The target was a hydrogenase maturation factor from Rhodospirillales, possibly a single domain of it. Its site combined strands bearing mostly small side chains with loops rich in hydrophobic ones.

Target sequence: MCMAVPSRITAIDNGVATVEAFGQSRTTSLMLLADEVVVGDFVILGPGGTFAAEKVEPEMAAETLAYLTEVLAAGQA

Starting nanobody: QVQLQESGGGLVQPGGSLRLSCAASGFTISDNDMYWVRQAPEKGLEWVSTIFSEGGRRYYKDSVKGRFTVSRDNAKNTLYLQMNSLKPEDAAQYYCAKLDIDVDDGYEHPHSHLYRGQGTQVTVSS

This is the structural model for those sequences.
């Protein structure tokens, strides 16, 4: 998996999650994810963003998001 | 109607190879993003590989990258998964799949639907 943006689950309904990254929300299917997830968990979306491919541990998600935030802020300076 | 039929599973030793096939009917696989997924006992479905309809770009779960190759034969409406260097952790029921997502535009709730066949068993034993 290349460096992908972790997305935080904000809602779950009928195998579909609403996820958020950098202030943008989208819907994605949980049907292809082996791990059980709840609201607040982080996932990596698969190609095209239509499904969650992998659950990410909170510390890994926080580290990745902090790094990406710094890269984006540096690019905006 | 959408129908998918997987075949080609079997028992192999670690390090072995298998080639899975998925015959599709009721839709054209080249018009759809297609997926290979797998399910180990008492676990949920796990994404393995994607081949996009446009351009045929291929993507793999990290644990199988370099060992598995997804492909399709559009004339035969058939999807393939070549699995090399198989490991015990690859043992699972394998499905080819088509995923549709119904966002809440015409219904009260969002809905995700996975079309798949009955699957084909891959067993890796020492």
């Amino acid at each position: 998996m290349c460096m992908a943006v972790p997305s935080r689950i904000t809602a779950i309904d009928n195998g579909v999650a609403t996820v958020e990254a950098f202030g943008q929300s989208r819907t994605t299917s949980l049907m292809l994810l082996a791990d059980e997830v709840v609201v607040g968990d982080f996932v990596i979306l698969g190609p095209g963003g239509t499904f969650a491919a992998e659950k990410v541990e909170p510390e890994m998600a926080a580290e990745t998001l902090a790094y990406l935030t710094e890269v984006l802020a540096a690019g905006q300076a | 109607q959408v129908q998918l039929q997987e075949s080609g599973g079997g028992l192999v030793q670690p390090g072995g190879s298998l080639r899975l096939s998925c015959a599709a009917s009721g839709f054209t696989i080249s018009d759809n993003d297609m997926y290979w997924v797998r399910q180990a006992p008492e676990k949920g479905l796990e994404w393995v590989s994607t081949i996009f309809s446009e351009g045929g770009r291929r993507y793999y779960k990290d644990s199988v990258k370099g060992r598995f190759t997804v492909s399709r034969d559009n004339a035969k409406n058939t999807l393939y998964l070549q699995m090399n260097s198989l490991k015990p952790e690859d043992a699972a029921q394998y499905y080819c799949a088509k995923l549709d997502i119904d966002v809440d535009d015409g219904y009260e709730h969002p809905h995700s639907h996975l079309y798949r066949g009955q699957g084909t068993q891959v067993t890796v034993s020492s």

All structures and binding changes here were computed, not observed. Numbering runs sequentially along each chain, without an antibody scheme.

Initially, the binder's framework residues Leu45 and Trp47 formed backbone hydrogen bonds with target Leu32 to Ala34. CDR2 covered target Pro47, while CDR3 reached target Val16 and Ser29. Each mutant was built on, and compared with, the incumbent, the best design so far.

The first mutant combined Leu99Trp, Ile101Leu and Leu114Trp in CDR3, which I read as a predicted loss for binding. The original side chains had rested on target Ser29, Thr50 and Leu32, but the mutant could not be placed reliably. Two bulky indole rings may have crowded this surface.

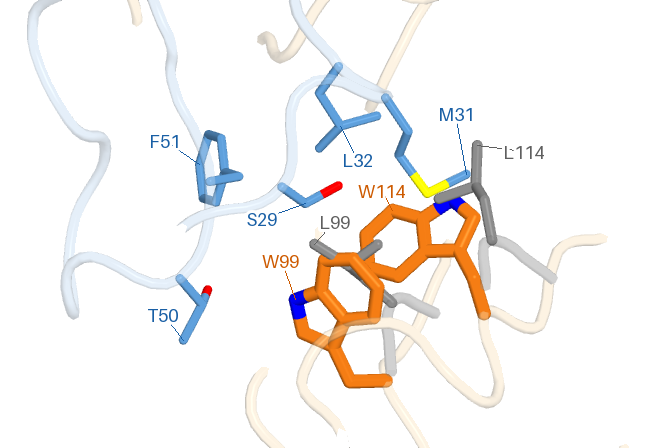
Leu99Trp and Leu114Trp near target Ser29, Leu32 and Phe51, with old side chains gray, new ones orange and target residues blue. Dashes in these pictures mark polar contacts in a single prediction; the discussion ignores those that don't recur across predictions.

Under Tyr35Arg in CDR1 with His111Arg and Ser112Arg in CDR3, predicted binding was far worse. Binder Tyr35 had lain against target Leu32 and Phe51, His111 had grazed target Val16, and Ser112 had hydrogen-bonded to target Ser29. No dependable pose emerged, perhaps because long, charged arginines are costly to bury.

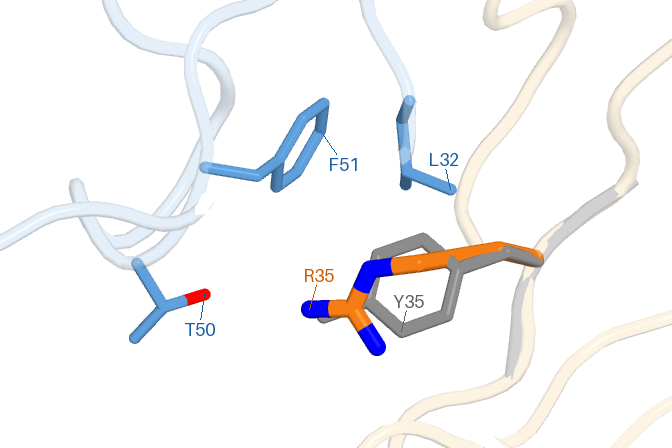
Tyr35Arg laid onto the earlier pose, near target Leu32 and Phe51.

With Ile101Leu, Pro110Leu and Leu114Trp in CDR3, recognition was expected to deteriorate sharply. Binder Pro110 had touched target Asp13 and Val16, and removing its ring may have loosened the loop. Without a trustworthy structure, no single replacement could be blamed.

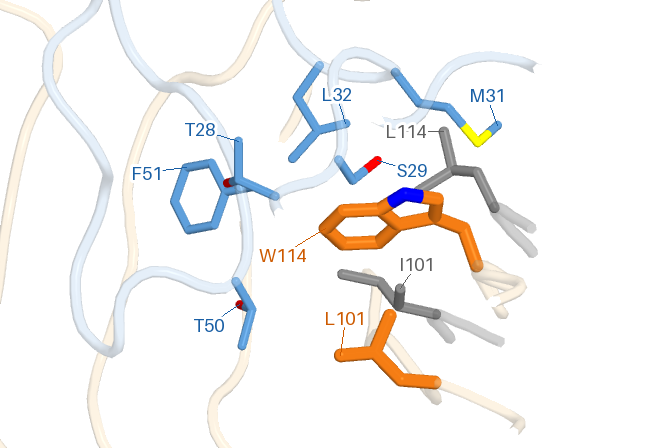
Leu114Trp and Ile101Leu near target Ser29, Leu32 and Thr50.

Tyr35Val with Ser112Val likely disfavored complex formation, by a large computed margin. The mutant's placement was uncertain, but valine has neither tyrosine's reach toward target Leu32 and Phe51 nor serine's hydroxyl for bonding to target Ser29.

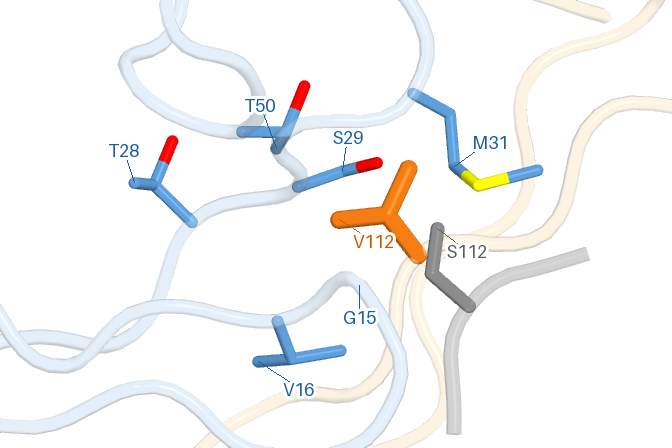
Ser112Val laid onto the earlier pose, near target Ser29 and Met31.

The way I read the prediction, Ile101Leu with His111Phe was a gain for binding. Binder Leu101 kept target Ser29 and Thr50 and added Val16 and Thr28, whereas binder Phe111 only brushed target Asn14 and Val16. Leucine branches farther from the backbone and may have fitted the strands better, though its effect was not isolated. This mutant became the incumbent.

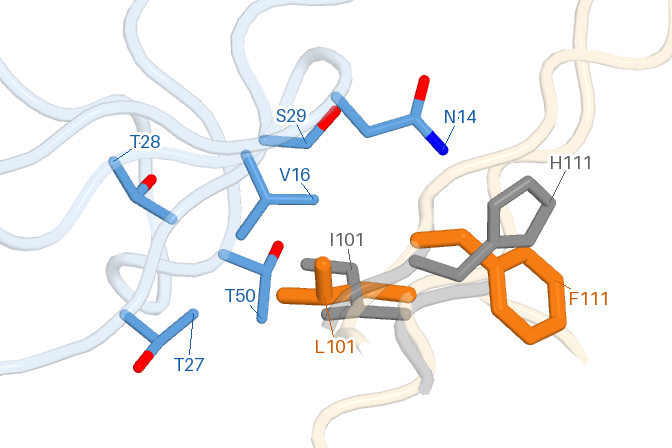
Ile101Leu and His111Phe near target Asn14, Val16, Thr28 and Ser29.

Under Glu54Asp in CDR2 and Leu99Tyr in CDR3, modelled binding was essentially unaffected. Binder position 54 made no lasting contact either way. Tyr99 exchanged packing against target Ser29 and Met31 for a hydrogen bond to target Thr50, possibly an even trade. Neither replacement was kept.

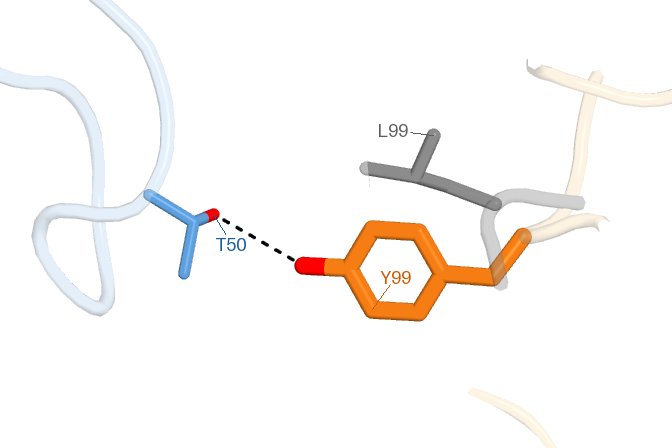
Leu99Tyr beside target Thr50, with the old binder laid onto the new pose.

When Phe52Val, Leu99Tyr and Glu108Gly were made together, recognition was predicted to improve. Binder Tyr99 again bonded to target Thr50, Val52 in CDR2 gave up phenylalanine's contact with target Pro47, and CDR3 position 108 still had no steady partner. Glycine may have eased the loop's shape, but the contacts did not explain the gain. All three replacements were carried forward.

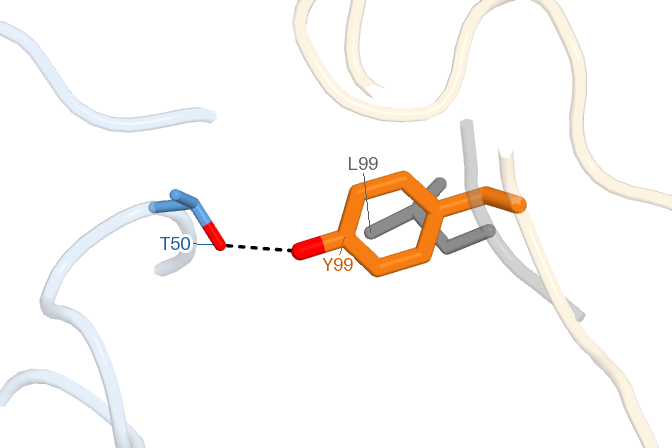
Leu99Tyr and target Thr50, with the old binder superimposed on the new pose.

Tyr99Leu with Leu101Ile, restoring two starting residues, was predicted to disfavor complex formation. The pair touched target Val16, Thr28 and Ser29, but both lost target Thr50. This suggested that engaging that loop was worth more than strand packing alone.

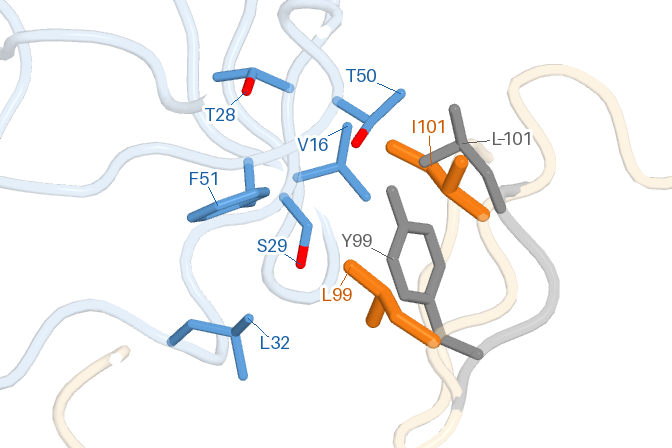
Leu101Ile and Tyr99Leu near target Ser29 and Thr50, with the old binder on the new pose.

Arg57Tyr in CDR2, together with Tyr99Leu and Leu101Ile, was to my eye a computed loss for binding. Neither side chain at binder position 57 held onto the target. Binder Leu99 met target Ser29 and Ile101 met target Thr27 and Thr28, so both again abandoned target Thr50.

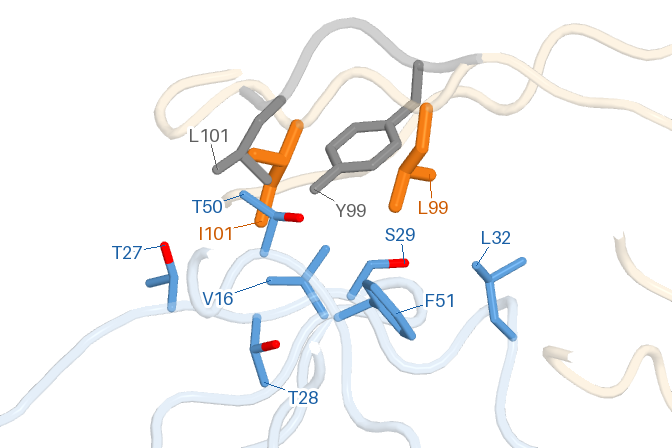
Leu101Ile and Tyr99Leu near target Thr27, Thr28 and Thr50, with the old binder on the new pose.

Under Pro110Tyr alone, predicted binding was far worse. The proline had only skimmed target Val16 and Thr50, and tyrosine likewise skimmed Val16 and Thr27, so contacts explained little. Proline restricts the backbone, and a role in shaping CDR3 would fit both this result and the mutant containing Pro110Leu.

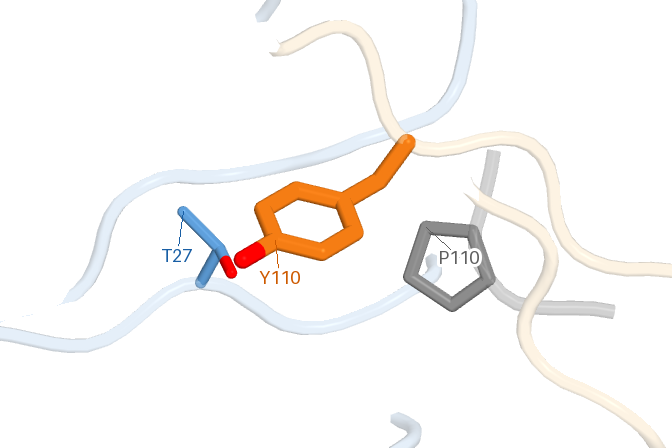
Pro110Tyr beside target Thr27, with the old binder laid onto the new pose.

Given Thr50Asp in CDR2 and Leu114Trp in CDR3, recognition was expected to deteriorate greatly. Binder Thr50 had leaned on target Pro47, and Leu114 on target Met31. No convincing arrangement was found, so a buried charge and an oversized ring both remained possible causes.

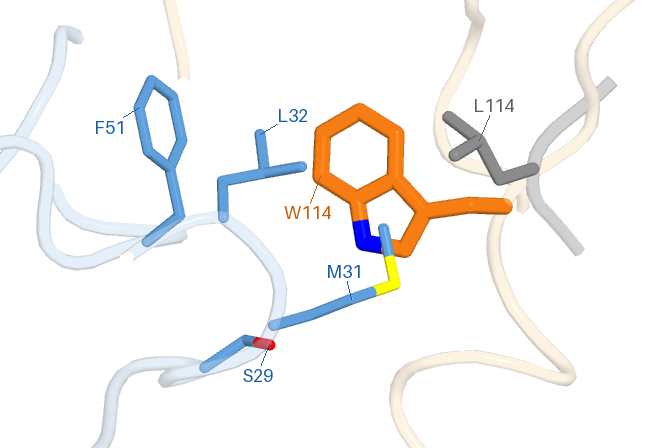
Leu114Trp near target Met31, Leu32 and Phe51.

Leu114Ile by itself likely favored complex formation, according to the model. Isoleucine retained the contact with target Met31, while binder Tyr99 gained target Leu32 and binder Pro110 gained target Thr27. Moving the branch without changing the volume may have let neighboring residues settle more closely. This mutant became the incumbent.

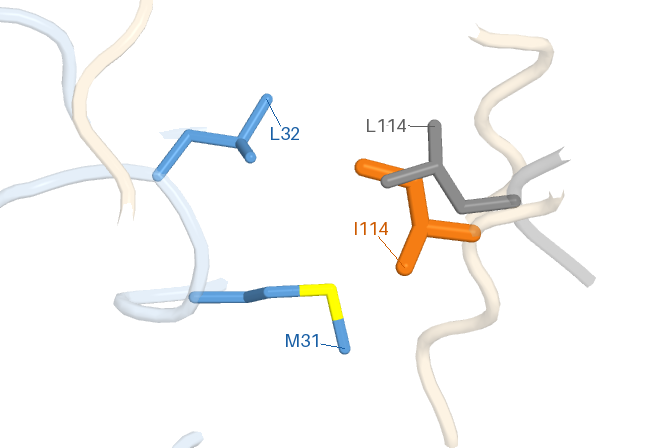
Leu114Ile beside target Met31 and Leu32.

I saw Leu101Arg with Ser112Thr as a large predicted loss for binding. Binder Leu101 had nestled among target Thr27, Thr28 and Thr50, while Ser112 bonded to target Ser29 and touched Met31. The mutant lacked a reliable pose. Arginine's charge or threonine's extra methyl may have been hard to accommodate.

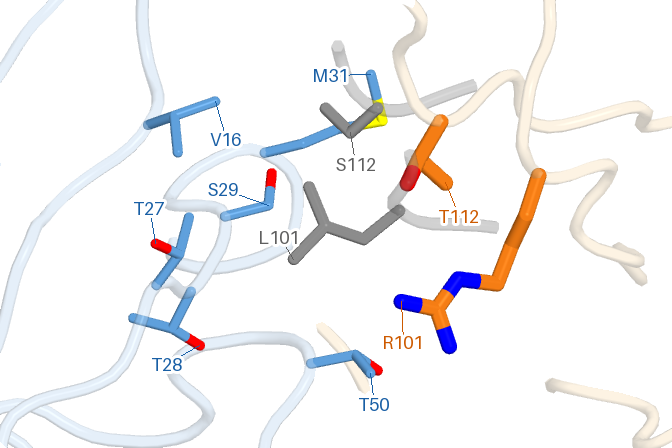
Leu101Arg and Ser112Thr laid onto the earlier pose, near target Thr28, Ser29 and Met31.

Under Thr50Phe, Tyr99Thr and Leu101Gln, computed binding was much worse. Binder Phe50 still met target Pro47, but Thr99 and Gln101 made no steady contacts. The pose shifted, and binder Ser112 lost its bond to target Ser29. Shorter or more polar side chains probably left CDR3 poorly anchored.

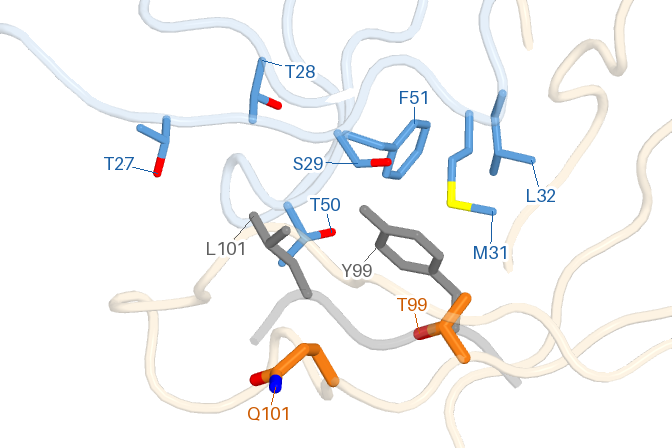
Tyr99Thr and Leu101Gln near target Thr28, Met31, Thr50 and Phe51.

With Tyr99Leu, Phe111Tyr and Ile114Ala, recognition was predicted to decline steeply. Binder Tyr99 had contacted target Met31, Leu32, Thr50 and Phe51 and bonded to that threonine's backbone, whereas leucine reached only Ser29 and Leu32. Binder Tyr111 stayed peripheral and Ala114 kept target Met31. Binder Trp47 lost its hold on target Leu32, suggesting that the disturbance spread to the framework.

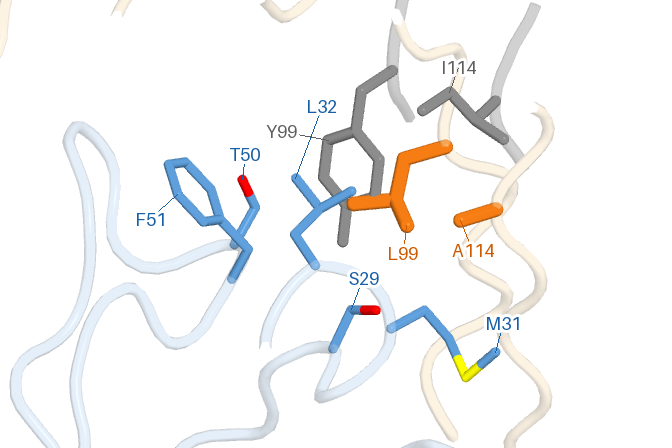
Tyr99Leu and Ile114Ala near target Met31, Leu32 and Thr50.

Tyr99Leu, Asp104His and Ser112Ala likely disfavored complex formation, and strongly so in the model. Binder Leu99 scarcely reached target Leu32, and position 104 in CDR3 had no steady contact before or after. Binder Ala112 still touched target Met31 but no longer bonded to Ser29. Removing both hydroxyls along with the aromatic ring plausibly explained the drop.

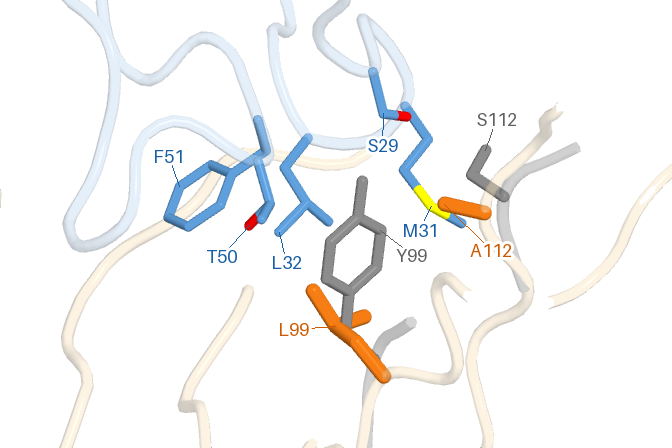
Tyr99Leu and Ser112Ala near target Ser29, Met31 and Thr50.

As I read it, Tyr59Arg in CDR2 was a large loss for predicted binding. The tyrosine had lain against target Pro47, and this replacement alone left no credible pose. Aromatic faces pair well with proline rings, an interaction that flexible, charged arginine presumably could not reproduce.

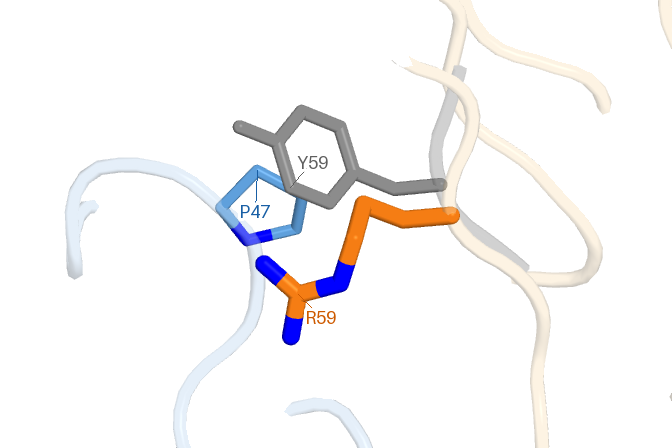
Tyr59Arg beside target Pro47.

Under Thr50Ile and Tyr99Phe, modelled binding was far worse. Binder Ile50 touched target Pro47 and Phe51, but binder Trp47 lost Pro47. Lacking a hydroxyl, binder Phe99 lost the bond to target Thr50 and kept only Leu32. Either crowding by isoleucine or the missing hydrogen bond could have been responsible.

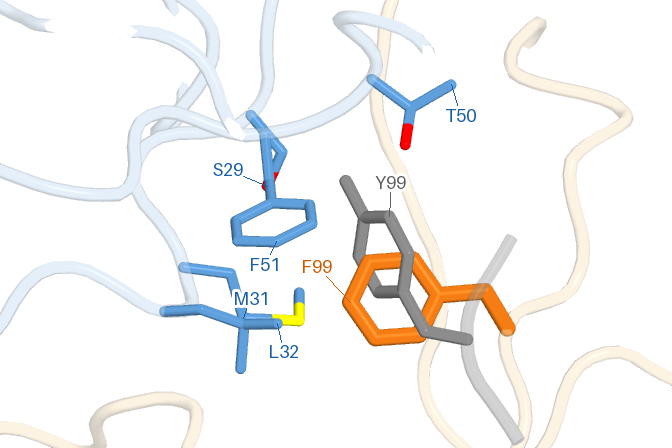
Tyr99Phe near target Leu32, Thr50 and Phe51.

The best design overall was therefore the incumbent carrying Phe52Val, Leu99Tyr, Ile101Leu, Glu108Gly, His111Phe and Leu114Ile. It was predicted to bind far better than the start, with moderate confidence in its interface.

Final nanobody: QVQLQESGGGLVQPGGSLRLSCAASGFTISDNDMYWVRQAPEKGLEWVSTIVSEGGRRYYKDSVKGRFTVSRDNAKNTLYLQMNSLKPEDAAQYYCAKYDLDVDDGYGHPFSHIYRGQGTQVTVSS

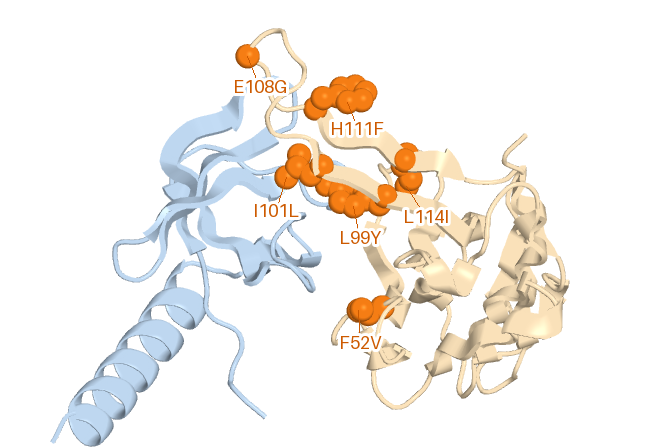
The final complex, with the target pale blue, the binder pale orange and side chains that differ from the start as orange spheres.

For this target, the predictions favored a binder whose framework, through Leu45 and Trp47, paired with the backbone of target Leu32 to Ala34. Against target Pro47 they favored an aromatic Tyr59 and, less certainly, a small, neutral binder Thr50.

In CDR3, the favored set began with Tyr99, whose ring lay among target Met31, Leu32 and Phe51 while it bonded to the backbone of target Thr50. Leu101 supplied nonpolar packing against target Thr27, Thr28 and Thr50, Pro110 probably shaped the loop, Ser112 offered a small hydroxyl to target Ser29, and Ile114 fitted against target Met31. Only binder positions 59, 110 and 114 were tested singly, so the other preferences rested on combinations. The predictions argued against new charges at these contacts, tryptophan at binder position 114, and giving up Pro110 or the hydroxyls of Tyr99 and Ser112.